User: The target is the zinc-dependent sulfurtransferase SufU: MSLYESEAYEYLLDHYENPRNYGTLEDADISYEEGNPSCGDVIRIDVRTQEGRIADIRFSGKGCVISQASASILTELVKGKTLEEVKQMTKDDVLQALGIPISAMRLKCALLGLKVLKAGLYGIHRWPDEE
The starting minibinder, 70 residues long, is: MERRRERRERLRARRKAKLKLLSEFLQDFLEFLRAVRRSRDDDDDDERPAAMRAEMMEAFADFLRFFLAN

Backbone model:
Amino acid sequence: MSLYESEAYEYLLDHYENPRNYGTLEDADISYEEGNPSCGDVIRIDVRTQEGRIADIRFSGKGCVISQASASILTELVKGKTLEEVKQMTKDDVLQALGIPISAMRLKCALLGLKVLKAGLYGIHRWPDEE
Amino acid sequence: MERRRERRERLRARRKAKLKLLSEFLQDFLEFLRAVRRSRDDDDDDERPAAMRAEMMEAFADFLRFFLAN
């Protein structure tokens, strides 16, 4: 029995049920949407930047619990960060924030939000799991 | 009264989310078992598939402990 594991699952479920920063931004500087064809997940991310930082961010979409919760958590992690800090984010940053074991089969679900964010901000289309 | 209704709605939503997560983990576990069966004939000398199998079993066991305790 592990109390950390239970808390991590409750955290994930909370982000799924009550997604943070959900919706779109009319005045976004960048908007990008991508799906994961293997599971039907879709995530759109809108970003407004100001003075080299993420000033506001929204996500929307549909999909599995992990993809939606991960996108919600990601928007909380990046709000206020510099664009360089966001560019340097990796697979491990996202997985650490999720706090539960992610199987290889669900890794792309967990990383779709980061992939969309980096594609929209930097034109980097590779999956973050290669690093 | 409004707080009681809102609390019931939150508990229903949490149960639905837990069941959705369970179904997704079960789908993954079944696909993992099918992949294990397919690969069983091919390989005595590659340690990576064995380590991946252990990680998958740990992830599934971890989730089951959460699900059954809550």
């Amino acid at each position: 029995m592990s109390l950390y594991e239970s808390e991590a699952y409750e955290y994930l479920l909370d982000h799924y049920e009550n997604p943070r920063n959900y919706g779109t931004l009319e005045d976004a500087d960048i908007s990008y949407e991508e799906g994961n064809p293997s599971c039907g997940d879709v995530i759109r991310i809108d970003v407004r930047t100001q003075e080299g930082r993420i000033a506001d961010i929204r996500f929307s979409g549909k999909g599995c619990v992990i993809s939606q919760a991960s996108a919600s958590i990601l928007t909380e992690l990046v709000k206020g960060k510099t664009l360089e800090e966001v560019k340097q984010m990796t697979k491990d940053d996202v997985l650490q924030a999720l706090g539960i074991p992610i199987s290889a089969m669900r890794l792309k679900c967990a990383l779709l939000g980061l992939k969309v964010l980096k594609a929209g901000l930097y034109g980097i289309h590779r999956w973050p799991d290669e690093e | 009264m409004e707080r009681r209704r809102e609390r019931r709605e939150r508990l229903r939503a949490r149960r639905k989310a837990k069941l959705k997560l369970l179904s997704e983990f079960l789908q993954d576990f079944l696909e993992f078992l099918r992949a294990v069966r397919r690969s069983r004939d091919d390989d005595d000398d590659d340690e990576r598939p064995a380590a991946m199998r252990a990680e998958m079993m740990e992830a599934f066991a971890d989730f089951l402990r959460f699900f059954l305790a809550n």
Where do they meet?

Expert: Two binder helices cover a site made of the target's helical stretch from E5 to E17, the patch around C64 and V65, and the segment from P101 to R106. All structures and binding effects here are computed predictions, not laboratory measurements.

User: What does the binder mutation E24->Y do?

Expert: E24, in helix 1, lies against target C64 and R106 and hydrogen-bonds to the backbone of V65. The candidate ranks far lower and has no reliable pose. Tyrosine probably fits poorly where a carboxylate can accept a backbone hydrogen bond.

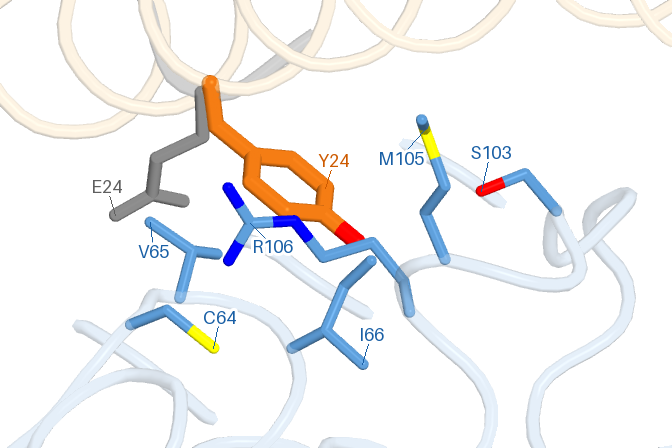
E24->Y laid onto the earlier pose near target C64, V65 and R106, with the old side chain gray, the new one orange and the target blue. Throughout, dashed lines are the polar contacts of just the one model drawn; the text goes by what most predictions agree on, which may be fewer bonds.

User: And K20->S?

Expert: K20, also in helix 1, rests against target Y16, C64 and V65. The modelled interaction gets weaker. Serine only grazes V65, apparently too short to cover that surface.

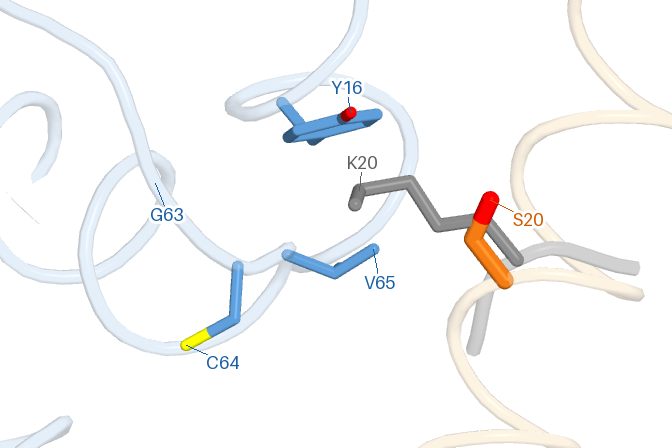
K20->S near target Y16, C64 and V65.

User: What about R14->L + E24->D + A59->D?

Expert: R14 in helix 1 forms salt bridges with target E10 and E17, E24 bonds to target V65, and A59 in helix 2 touches target P101. The set is predicted to destabilize the complex severely. With no dependable pose, the mutations cannot be judged separately.

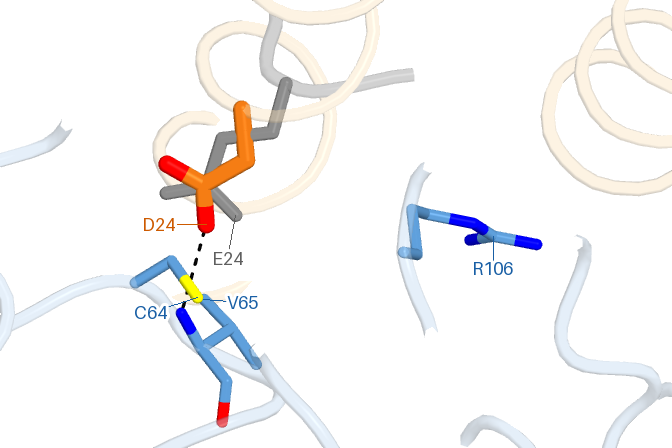
E24->D near target C64, V65 and R106.

User: How does D62->S fare?

Expert: D62 in helix 2 hydrogen-bonds to target Y9, touches P101 and sits near the similarly charged E5. The mutation is computed to be favorable and is carried forward. Serine keeps the Y9 bond and adds one to E5, likely replacing repulsion with attraction.

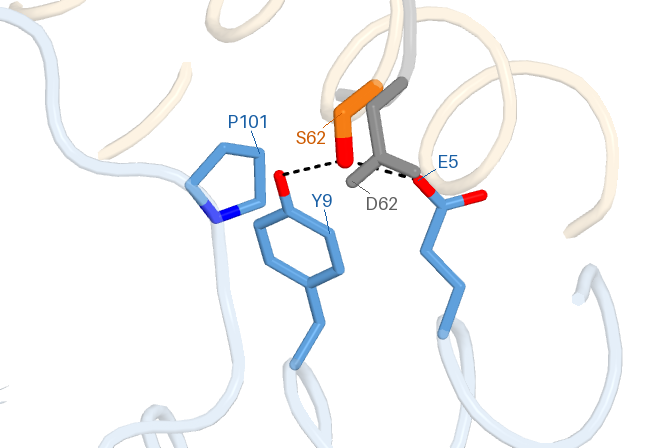
D62->S near target E5, Y9 and P101.

User: What happens with R14->K + K18->D + F63->L?

Expert: R14 pairs with the two target glutamates, K18 in helix 1 touches target L13, and F63 in helix 2 meets target Y9. This candidate ranks lower than the best design so far. L63 retains Y9, but K14 makes neither salt bridge and D18 hardly reaches L13. Lost charge pairing may be the cost.

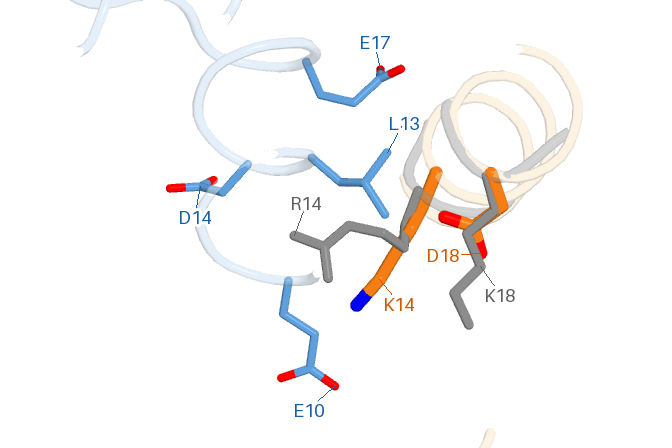
R14->K + K18->D near target E10, L13 and E17.

User: And A17->S + M52->A + F66->L?

Expert: A17 in helix 1 touches target Y16. In helix 2, M52 brushes target A104 and F66 spans S6, Y9, E10 and L13. The combination is expected to reduce affinity. S17 gains a hydrogen bond to target E17, but A52 has no lasting contact and L66 gives up E10 and L13, suggesting that leucine covers this helix less well than a ring.

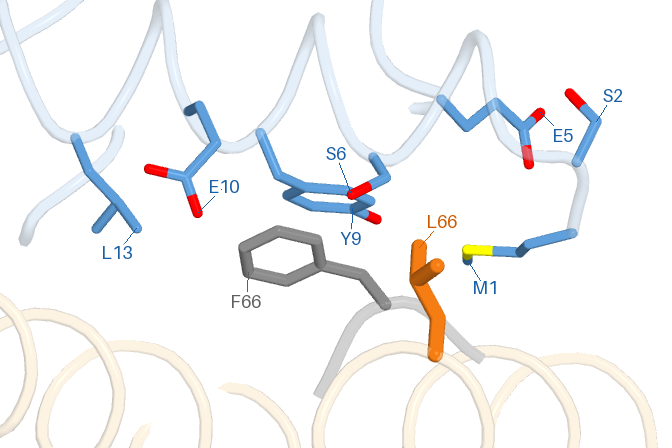
F66->L near target M1, S6, Y9, E10 and L13.

User: What about K18->R + F63->W + F66->I?

Expert: These binder residues contact target L13, Y9 and the S6 to L13 face, respectively. The changes are computed to be unfavorable. R18 gains a salt bridge to target E10, but W63 loses the backbone bond to Y9, I66 leaves E10 and L13, and binder S62 loses both hydrogen bonds. Helix 2 probably sits less well.

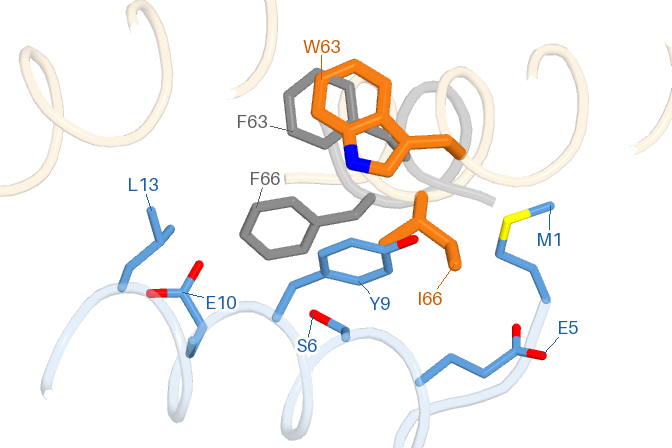
F66->I + F63->W near target S6, Y9, E10 and L13.

User: How about K18->M + E55->R + E58->L?

Expert: K18 touches target L13, while in helix 2, E55 skims target S103 and A104, and E58 meets P101. The ranking is essentially unchanged, so the mutations are not kept. M18 and L58 preserve the old contacts and R55 stays peripheral, although binder R14 loses its bridge to E10.

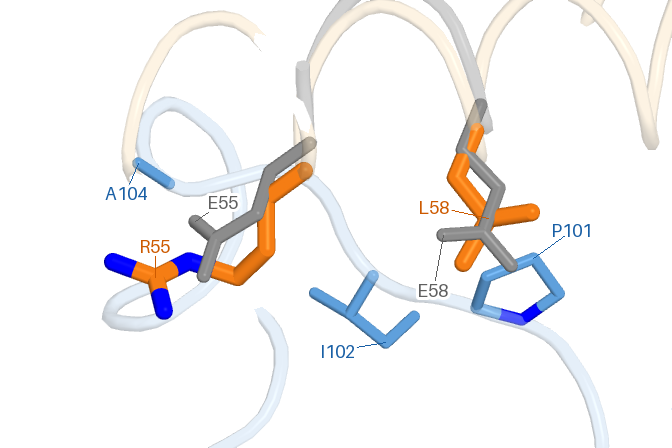
E55->R + E58->L near target P101, I102 and A104.

User: What does R14->W + K20->I + F63->W do?

Expert: R14 bridges target E10 and E17, K20 covers Y16, C64 and V65, and F63 meets Y9. The modelled interaction weakens. W63 holds on to Y9, but W14 touches only L13 and I20 misses C64. Nonpolar bulk seems a poor substitute for these long, charged side chains.

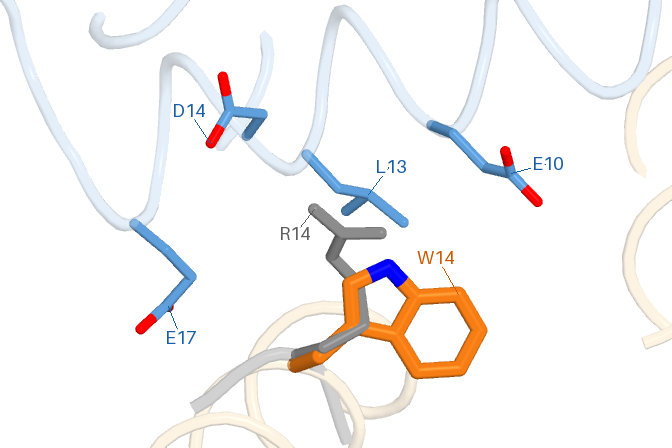
R14->W near target E10, L13 and E17.

User: And E24->A + A59->L + N70->S?

Expert: E24 bonds to the target's V65 backbone, A59 lightly touches Y9, P101 and S103, and the terminal N70 grazes S6 and E10. A large destabilization of the complex is predicted. L59 lies against P101 and S103, S70 makes no stable contact, and A24 keeps only its backbone bond to R106. Losing the glutamate is a plausible cause, especially as binder K20 also leaves C64 and V65.

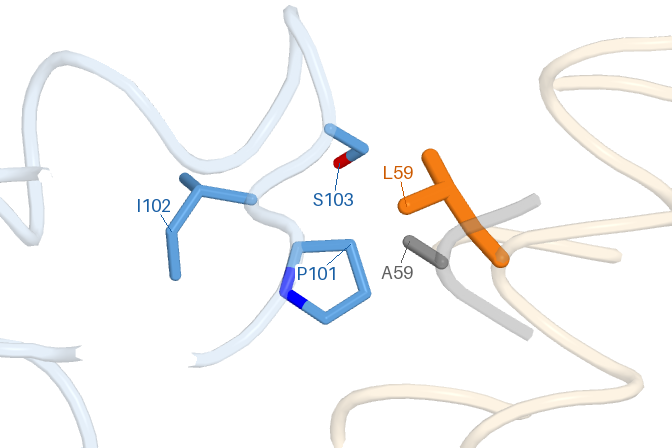
A59->L near target P101, I102 and S103.

User: What about K20->M + S62->L + N70->R?

Expert: K20 spans target Y16, C64 and V65, S62 bonds to E5 and Y9, and N70 is marginal. The candidate ranks much lower. R70 gains a salt bridge to target E10, but M20 retains only Y16 and L62 makes neither hydrogen bond. Those losses likely outweigh the gain.

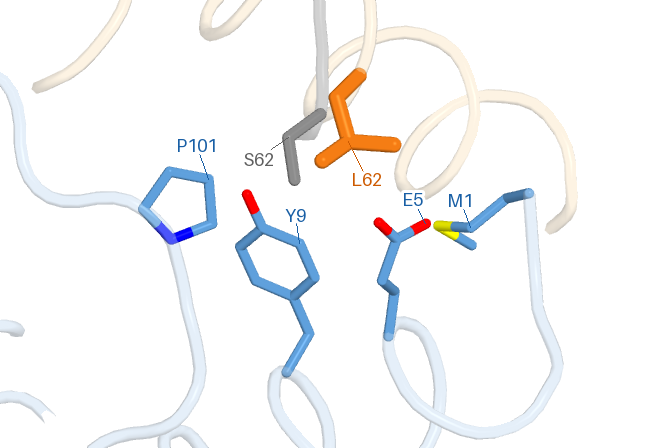
S62->L near target M1, E5, Y9 and P101.

User: How does D28->V + A59->L + N70->A fare?

Expert: D28 in helix 1 touches target M105 and forms a salt bridge with R106, while A59 and N70 make faint contacts. This is computed to be strongly unfavorable. V28 still meets both residues but cannot pair with the arginine, and A70 has no steady partner. The missing charge may matter, though L59, again against P101 and S103, could share responsibility.

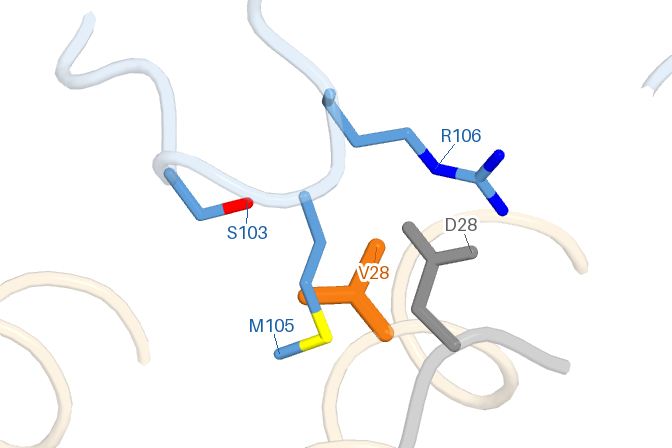
D28->V near target S103, M105 and R106.

User: And A13->K + V36->A + F66->Y?

Expert: In helix 1, A13 just reaches target E17 and V36 has no regular contact. F66 covers the target's S6 to L13 face. The set is expected to enhance affinity, making this the best design so far. K13 hydrogen-bonds to target N18 and the E17 backbone, Y66 keeps the ring contacts while bonding to E10, and A36 stays off the interface. Either polar addition could explain the gain.

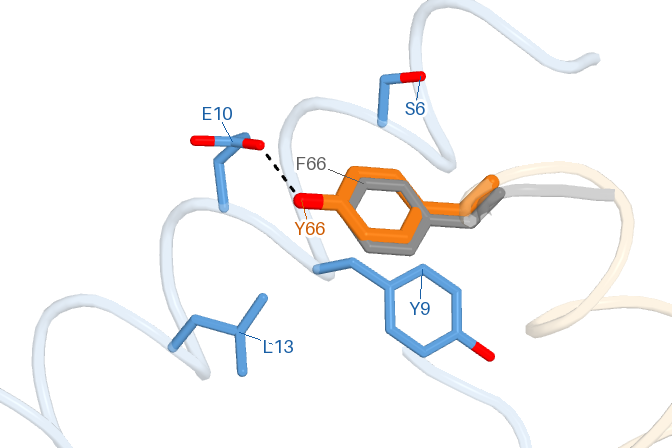
F66->Y near target S6, Y9, E10 and L13.

User: What does R14->L do alone?

Expert: R14 pairs with target E10 and E17 and lies against L13. The mutation is predicted to destabilize the complex. Leucine keeps only L13, and binder K13 loses its hydrogen bonds. Arginine appears to supply charge pairing and also to help position its neighbor.

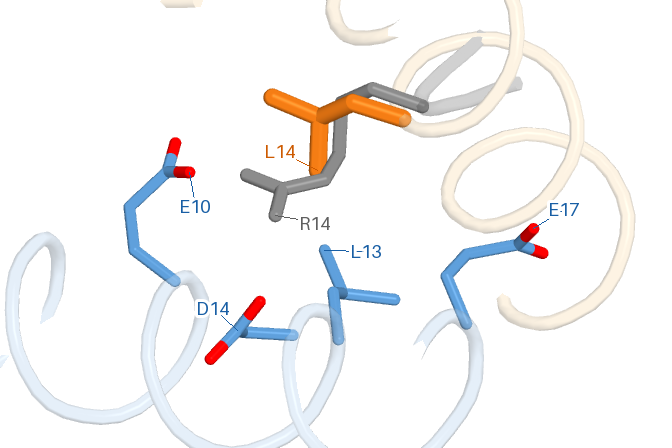
R14->L near target E10, L13 and E17.

User: What about F25->Y + M52->L + A59->E?

Expert: F25 in helix 1 and M52 have no consistent target contact, and A59 grazes target Y9, P101 and S103. The modelled interaction gets stronger, and all three are carried forward. Y25 reaches target I66, L52 meets A104 and M105, and E59 hydrogen-bonds to the side chain and backbone of S103. Underused positions seem to find suitable partners, though their separate contributions are unknown.

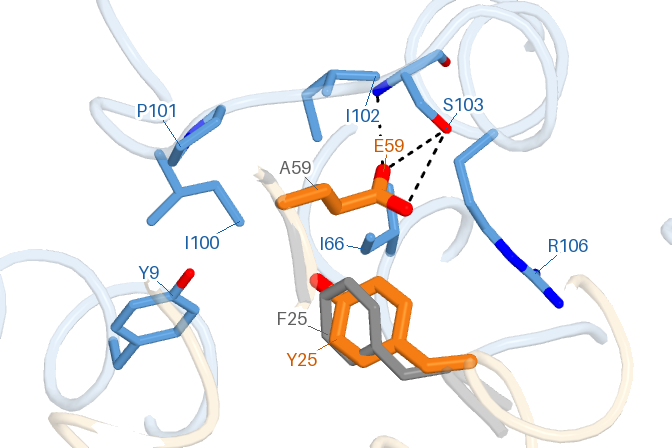
A59->E + F25->Y near target I66, P101 and S103.

User: And K18->A + S39->A + R40->E?

Expert: K18 now only skims target E10 and L13, while S39 and R40 in helix 1 lie off the interface. The candidate ranks about level and is not adopted. A18 brushes L13 and the other two still lack stable contacts, so these positions appear tolerant.

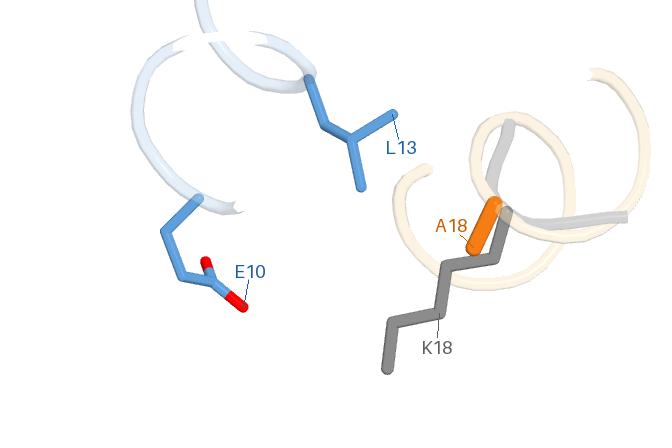
K18->A near target E10 and L13.

User: What happens with R14->N + D28->Y + E55->T?

Expert: R14 and D28 make salt bridges to the target, and E55 now touches target S103 and bonds to the A104 backbone. A sharp reduction in affinity is expected. N14 keeps only E17, Y28 only R106, and T55 scarcely reaches S103. Removing salt bridges at both ends of the site is the likely problem.

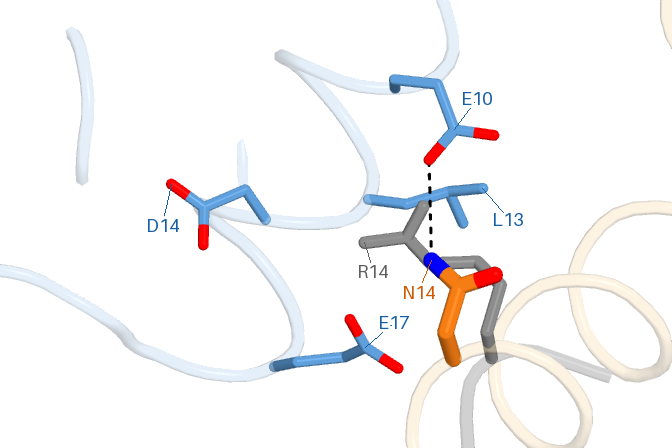
R14->N near target E10, L13 and E17.

User: How about K13->Y + E59->Y + S62->I?

Expert: K13 hydrogen-bonds to target E17 and N18, E59 to S103, and S62 to E5 and Y9. The candidate ranks lower. Y13 hardly meets E17, Y59 lies along P101 to S103, and I62 touches E5, Y9 and P101. None keeps its hydrogen bonds, and packing apparently does not compensate.

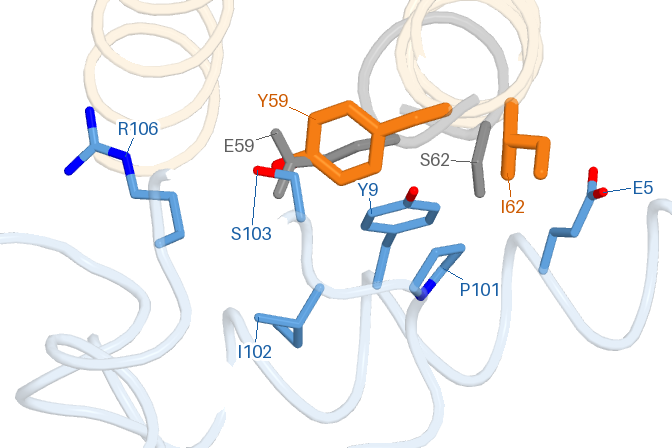
E59->Y + S62->I near target E5, Y9, P101 and S103.

User: Which design is best overall?

Expert: It carries A13->K + F25->Y + V36->A + M52->L + A59->E + D62->S + F66->Y. It ranks far higher than the start and has a confidently predicted interface: MERRRERRERLRKRRKAKLKLLSEYLQDFLEFLRAARRSRDDDDDDERPAALRAEMMEEFASFLRYFLAN

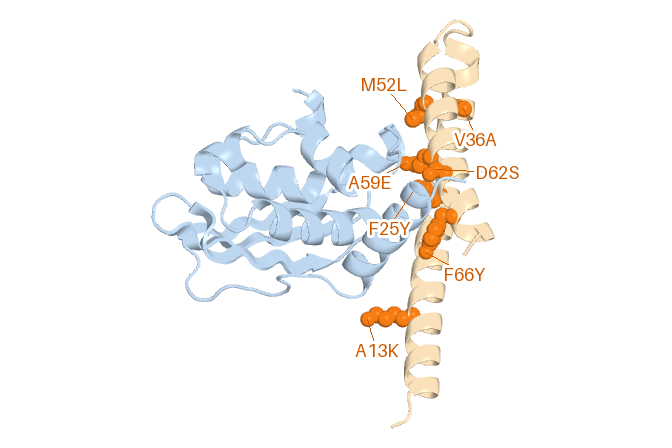
The final complex, with the target pale blue, the binder pale orange and side chains that differ from the start as orange spheres.

User: What does this target want from a binder?

Expert: The predictions favor packing secured by well-placed polar groups. Single mutations give the clearest evidence, supporting arginine at binder position 14 for target E10 and E17, lysine at 20 across Y16, C64 and V65, glutamate at 24 for the V65 backbone, and a small hydroxyl at 62 for E5 and Y9.

Combined mutations also suggest aspartate at binder position 28 for target R106, tyrosine at 66 along Y9 to L13, lysine at 13 for E17 and N18, and glutamate at 59 for S103. Tyrosine at 25 and leucine at 52 add packing against target I66 and M105, while binder positions 18, 36, 39 and 40 look more flexible in their requirements.

The predictions disfavor a negative charge at 62 beside target E5, a short side chain at 20, a ring at 24, an aliphatic residue at 66, and trading the interface's salt bridges or hydrogen bonds for hydrophobic bulk.